A binder to this site on a cyanobacterial DUF1823 domain-containing protein faces a mixed surface, where aliphatic side chains lie among lysines, arginines and loop backbone. It must cover nonpolar patches without stranding polar groups that give up water on binding. All structures and binding changes described here come from computation, not from experiment.

Target sequence: MGITITDELLWAILKDELSDAEANALVWQALGYVWDEAQSCWKTDLVAPEWRQDYPEPPDFIASRPATVKLTRSIPAPYKQLLKEELGFAGYSINELVPRKTRRATMTNWLLAYRRSQQD

Starting minibinder sequence: QSALERYAEKVLKKVKAWLKEYGGPSLFLDNAVDDLDKIIKALKAAGSAFSKELIAEMEATKKELKAAAQ

Structure prediction before any mutation:
Amino acid sequence: MGITITDELLWAILKDELSDAEANALVWQALGYVWDEAQSCWKTDLVAPEWRQDYPEPPDFIASRPATVKLTRSIPAPYKQLLKEELGFAGYSINELVPRKTRRATMTNWLLAYRRSQQD
Amino acid sequence: QSALERYAEKVLKKVKAWLKEYGGPSLFLDNAVDDLDKIIKALKAAGSAFSKELIAEMEATKKELKAAAQ
């Protein structure tokens, strides 16, 4: 199932209008993690092996530095600047420079790259 | 110590904390680098001898921040 990733949704992450939990859930779903309510567990059969091997349960991309680094590195090189190129977002000001915000920006760019890859 | 110097010291502390806690490649740092550069230029323009060490420390920190943007 494809998540509808609109420009409005992406801006909601950047403007802190979506919670950390909601932002994480979008990335988890796009990676293929599915919560099985009946068994109270994560199903990972749709998750790429390199992700499921390191993360049999989906990580908190905002709290976990190694998870954020892996996510950043997984963005294809042509797509690393999509937030700037498509949405005009160049980054937060120096006064807003905190890890939570910069990790949320990475997640937002990753979601935009995911959207672009679904269109090809 | 001037208001500009106090602000610059707060910004320097924030950037150093970010560099320590984040610790990896990061996207979208252009605005932060530009802001840091503007503060450095303002300190140089003010011409205070008391800002000389602060300017040097901010220049070094700006270099580290630019490296993180790779």

The binder approaches with its first two helices and the loop between them. Every change is in the binder, and each design is built on and compared with the reference, the best sequence up to that point.

## Design 1

Predicted binding after L27→Y/D35→L is much weaker. In the reference, loop residue L27 rests against target K80, while D35 in helix 2 touches target I94 and hydrogen-bonds to its backbone. Tyrosine adds bulk and leucine cannot form that bond, but the complex is too uncertain to assign the loss to either.

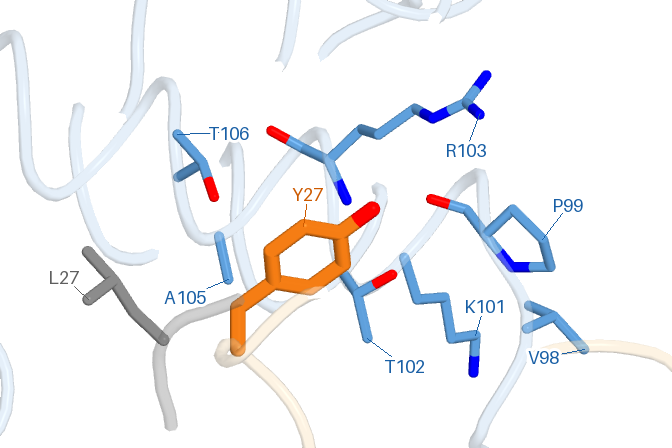
L27→Y, laid onto the earlier pose near target P99, T102 and R103, with the old side chain gray, the new one orange and target residues blue. Each close-up shows one of several predicted models, with close polar atoms joined by dashes; some don't hold up in repeat predictions, and the text doesn't count them.

## Design 2

The modeled complex suggests that V15→W/E21→Q/D30→W/A32→V greatly loosens binding. No reliable placement emerges. Binder V15 and A32 normally meet target I94, where larger side chains may be hard to fit, and E21 lies against target P99. Tryptophan at 30 also removes the carboxylate that pairs with target K84.

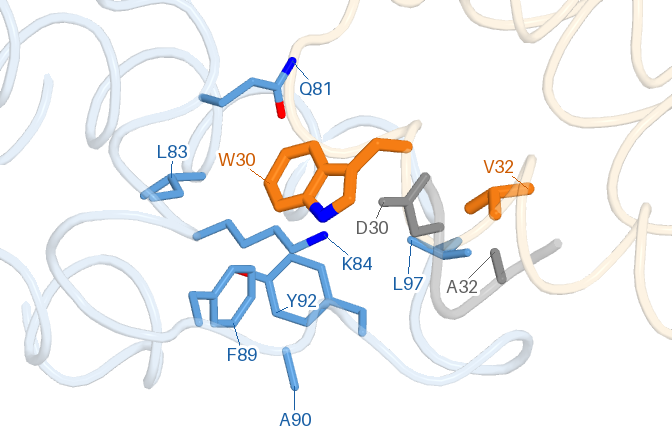
D30→W and A32→V beside target K84, A90 and L97.

## Design 3

The K14→E/A32→L form is predicted to grip the target less tightly. In helix 1, K14 donates a hydrogen bond to the backbone of target N95; glutamate cannot, and it makes no lasting contact. L32 retains alanine's partners, target I94 and L97. Binder V15 loses target I94 and W18 loses target V98 and P99, suggesting that helix 1 sits less snugly.

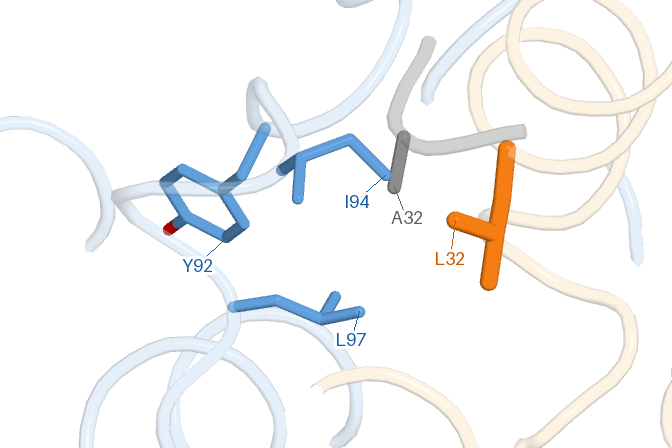
A32→L with target Y92, I94 and L97.

## Design 4

The D30→E/L65→Q variant is expected to lose much of its affinity. Glutamate preserves the charge facing target K84 but lengthens its reach. Binder L65, in helix 3, only grazes target L97, so a polar replacement might instead disturb the binder's own core. Without a dependable model of the complex, both explanations remain open.

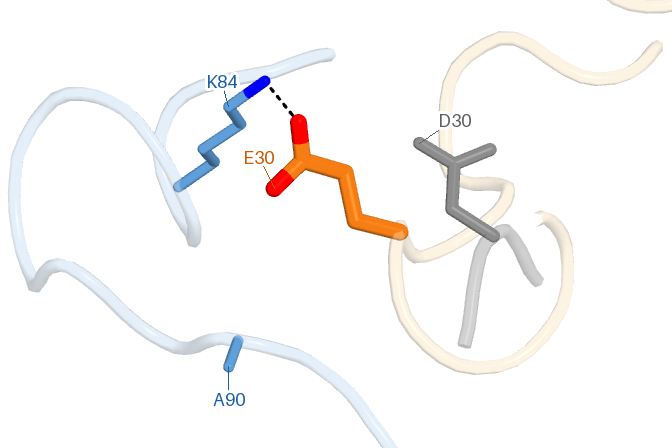
D30→E near target K84 and A90.

## Design 5

K14→R/W18→Y makes predicted binding stronger. Y18 covers target L97, V98, P99 and T102 and hydrogen-bonds to T102, as tryptophan does, so a smaller ring with a polar tip appears sufficient. R14 lies against target N95 in place of lysine's backbone hydrogen bond, and binder L27 gains target T72. These modest differences do not reveal which change helps. Both enter the reference.

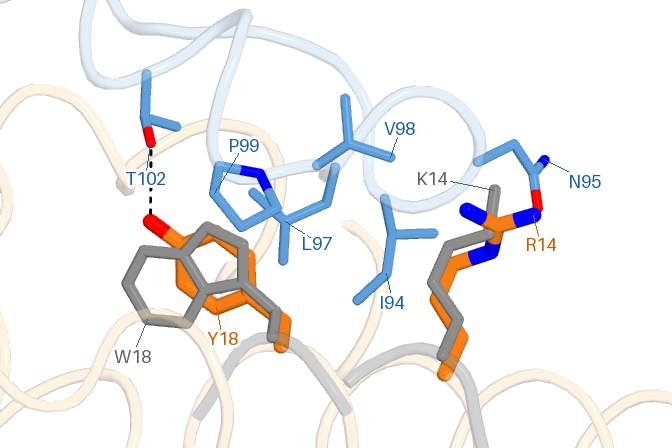
W18→Y and K14→R along target N95, L97, V98, P99 and T102.

## Design 6

Computed binding after Y18→Q/L65→F is far weaker, and the binder has no well-defined position. Glutamine can hydrogen-bond but lacks the flat ring that covers target L97 through P99, a plausible cause. Phenylalanine at binder position 65, on the fringe of the interface, could also strain the helical bundle.

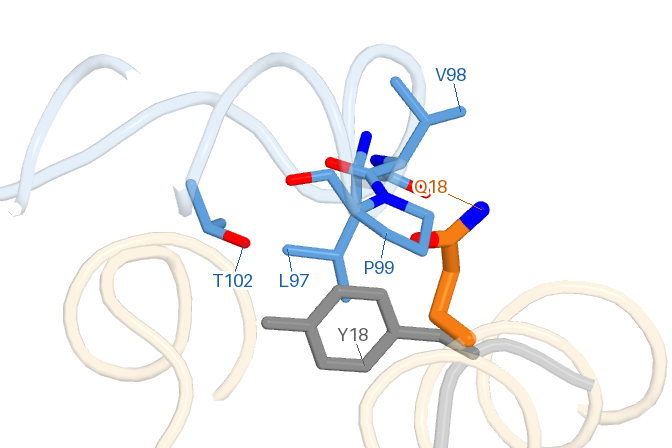
Y18→Q, laid onto the earlier pose beside target L97, V98, P99 and T102.

## Design 7

Modeling suggests that F28→K/N31→A/A32→L/D35→L sharply loosens binding. Loop residue F28 occupies a largely uncharged patch including target L83, A90, A105 and N109, where burying lysine could be costly. The changes at 31 and 35 remove side chains that hydrogen-bond to the backbone of target G91 and I94, while L32 adds bulk nearby. No trustworthy complex is available to separate these effects.

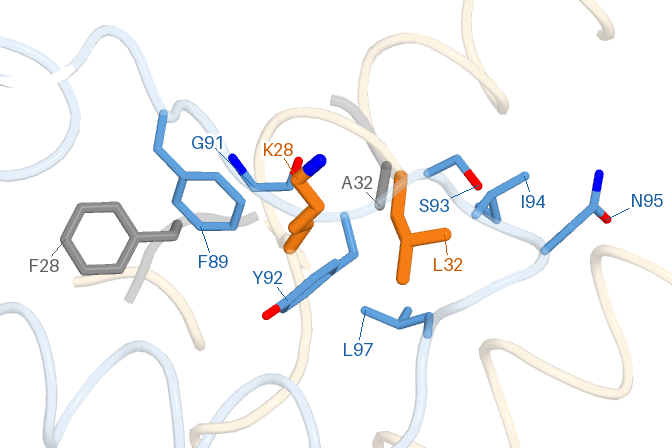
F28→K and A32→L, laid onto the earlier pose near target Y92, I94 and L97.

## Design 8

The Y22→D/D35→L form grips the target less tightly in the prediction. At the end of helix 1, Y22 lies against target P99 and R103. Aspartate gives up that packing for a salt bridge to target R65 and a main-chain hydrogen bond to target R103. L35 still touches target I94 but loses the backbone bond. The new charge pair evidently fails to offset the losses, which include binder Y7's hydrogen bond to target N95.

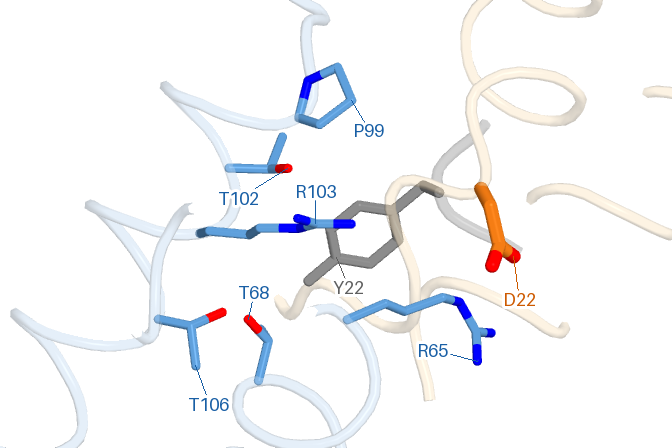
Y22→D among target R65, P99 and R103.

## Design 9

The Y22→N/F28→Q variant is predicted to gain substantial affinity. N22 keeps contact with target P99 and hydrogen-bonds to target R103 through both main chain and side chain. Q28 hydrogen-bonds to target Q81 and lies along L83, K84 and A90, leaving phenylalanine's contacts with target A105 and N109. Neutral amides may suit these spots by combining packing with hydrogen bonding, although their separate contributions are unknown. Both are carried forward.

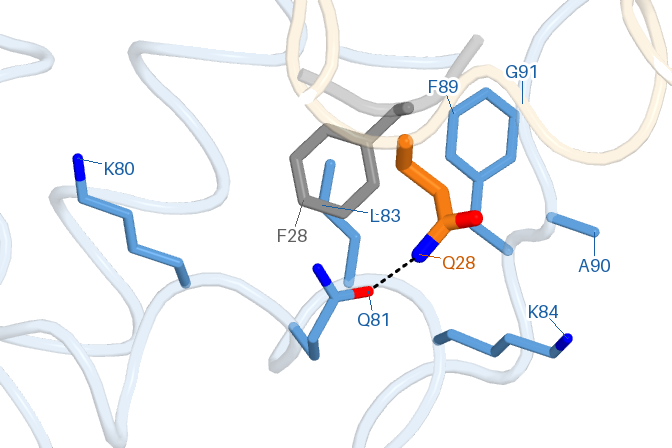
F28→Q beside target Q81, L83, K84 and A90.

## Design 10

R14→D/G24→Q/L29→M/N31→M makes computed binding much weaker, leaving the docking unresolved. Aspartate cannot replace R14 as a donor to the backbone of target N95, nor can methionine reproduce N31's bond to target G91. Binder G24 and L29 have only glancing target contacts, but replacing them could reshape the loop.

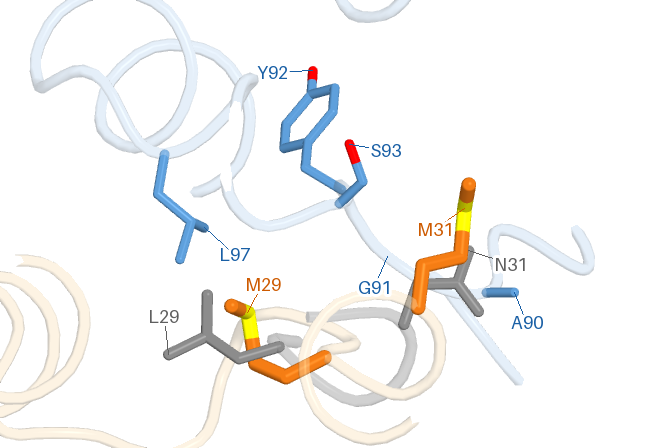
N31→M and L29→M near target A90, G91, Y92 and L97.

## Design 11

Predicted binding after Q28→H/A46→G is weaker. Histidine keeps target L83 but trades the hydrogen bond to Q81 for one to N109 and contact with A105, while binder L27 loses target N109. Position 46 stays clear of the target, yet glycine there could destabilize helix 2, so histidine cannot be singled out.

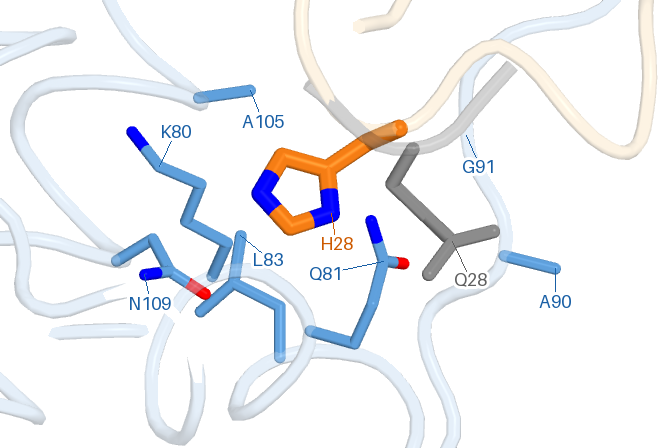
Q28→H among target Q81, L83, A105 and N109.

## Design 12

The modeled complex suggests that R14→E/N22→K/D35→L/L65→M loosens binding considerably. E14 still touches target I94 and N95 but lacks arginine's hydrogen bond. K22 retains only the main-chain bond to target R103 and brings a positive charge toward an already basic patch. Neither L35 nor M65 engages the target consistently.

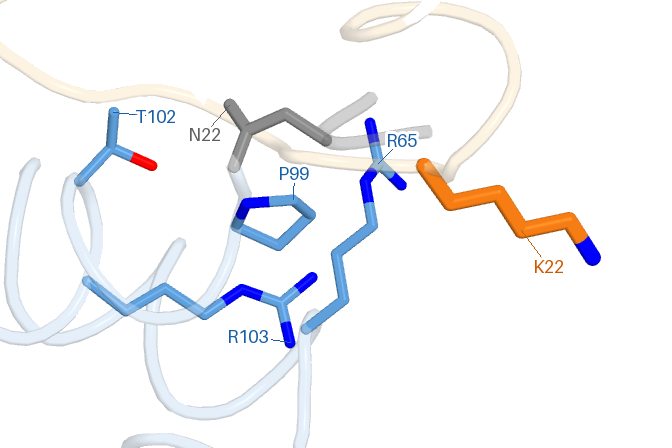
N22→K near target R65, P99 and R103.

## Design 13

The Q28→H/D35→L form is expected to grip the target far less tightly. The binder shifts, and H28 now meets target G91, Y92 and L97, hydrogen-bonding to the Y92 backbone. L35 touches target I94 without aspartate's hydrogen bond. Binder V11 loses target I94 and Y18 loses target V98 and P99, so the new loop contacts seem to come at the expense of helix 1.

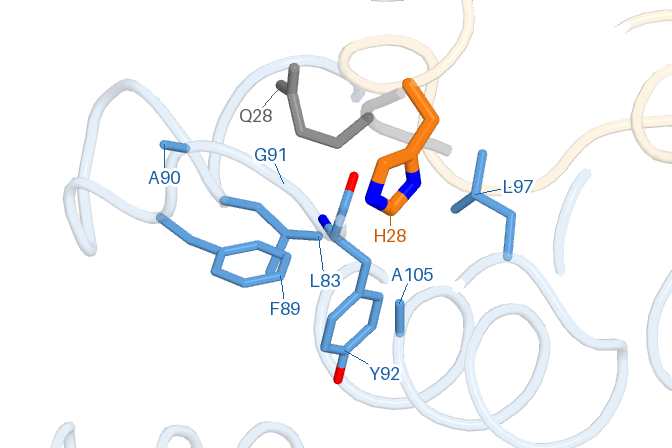
Q28→H beside target G91, Y92 and L97.

## Design 14

The V15→I/Q28→H/N31→P/D35→L variant gains predicted affinity. H28 exchanges glutamine's bond to target Q81 for packing against L83, A105 and N109, while I15 and L35 both touch target I94. P31 gives up asparagine's hydrogen bonds but lies along target A90, G91 and Y92. Binder R14 gains a bond to the backbone of target L97.

Only I15 and P31 distinguish this sequence from design 13, so one or both account for the reversal. Isoleucine may fill the space beside target I94 better, and proline may stiffen the start of helix 2, steadying the preceding loop. All four changes join the reference.

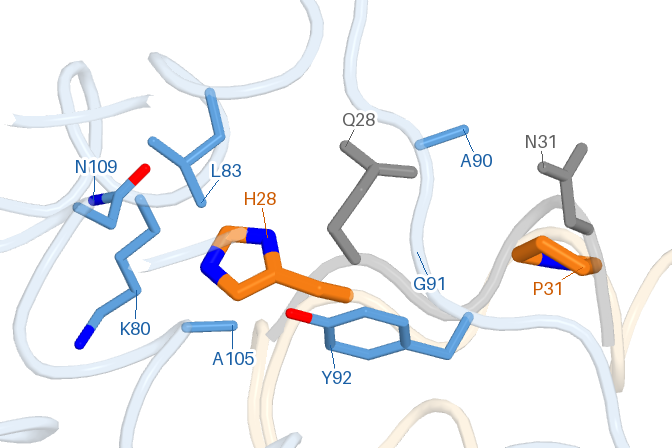
Q28→H and N31→P with target L83, A90, G91, Y92, A105 and N109.

## Design 15

E21→K/H28→P makes modeled binding much weaker. K21 leaves glutamate's partner, target P99, and merely brushes the like-charged target R65. P28 keeps target L83 but exchanges A105 and N109 for K84, F89 and A90. The binder moves and Y18 again loses target V98 and P99, perhaps through charge repulsion, an altered loop shape or both.

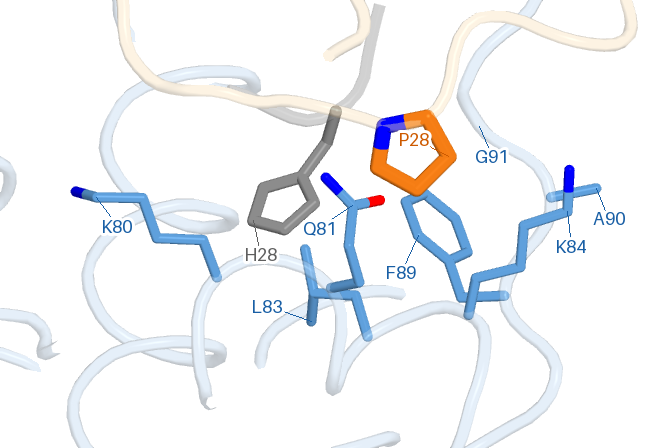
H28→P near target L83, K84, F89 and A90.

## Design 16

Computed binding after Y18→W/N22→E is far weaker. W18 keeps the hydrogen bond to target T102 but lacks tyrosine's contact with P99. E22 touches target P99, replaces asparagine's bonds to R103 with a salt bridge, and bonds to R65 through its main chain. Binder H28 loses target A105 and L29 loses target L97. Tryptophan does reach P99 in the starting design, so the two larger side chains may fit poorly together; the contacts alone hardly explain so large a loss.

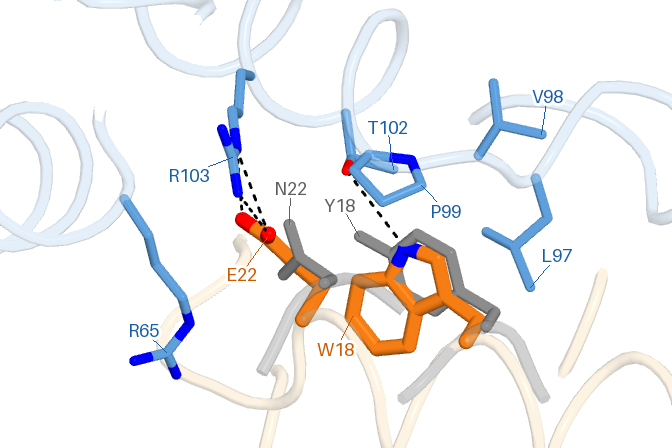
Y18→W and N22→E with target R65, L97, P99, T102 and R103.

## The resulting binder

Design 14 is the best overall, with a confidently modeled interface and much stronger predicted binding than the start, from which it differs by K14→R/V15→I/W18→Y/Y22→N/F28→H/N31→P/D35→L.

Final sequence: QSALERYAEKVLKRIKAYLKENGGPSLHLDPAVDLLDKIIKALKAAGSAFSKELIAEMEATKKELKAAAQ

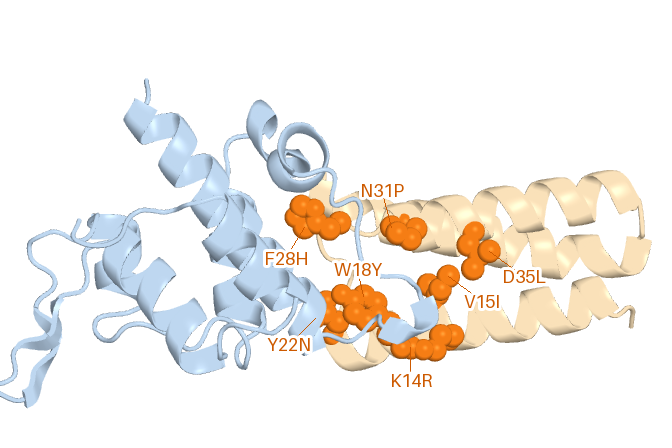
The final complex, with the target pale blue, the binder pale orange and side chains that differ from the start as orange spheres.

The predictions favor a binder that surrounds target I94 with aliphatic side chains at 11, 15 and 35 and lays an aromatic hydrogen-bonding residue at 18, here tyrosine, across target L97, V98, P99 and T102. They also favor arginine at 14 to bond with the target backbone, a small neutral amide at 22 for target R103, and retention of D30 opposite target K84. Position 28 takes glutamine or histidine beside target L83, but H28 and L35 appear in an improved design only alongside I15 and P31.

The models disfavor designs with acidic residues at 14, either charge at 22, or lysine or proline at 28, as well as those that pull residue 18 away from target P99. Because every design combines changes, these preferences are best read as applying to combinations rather than to isolated residues.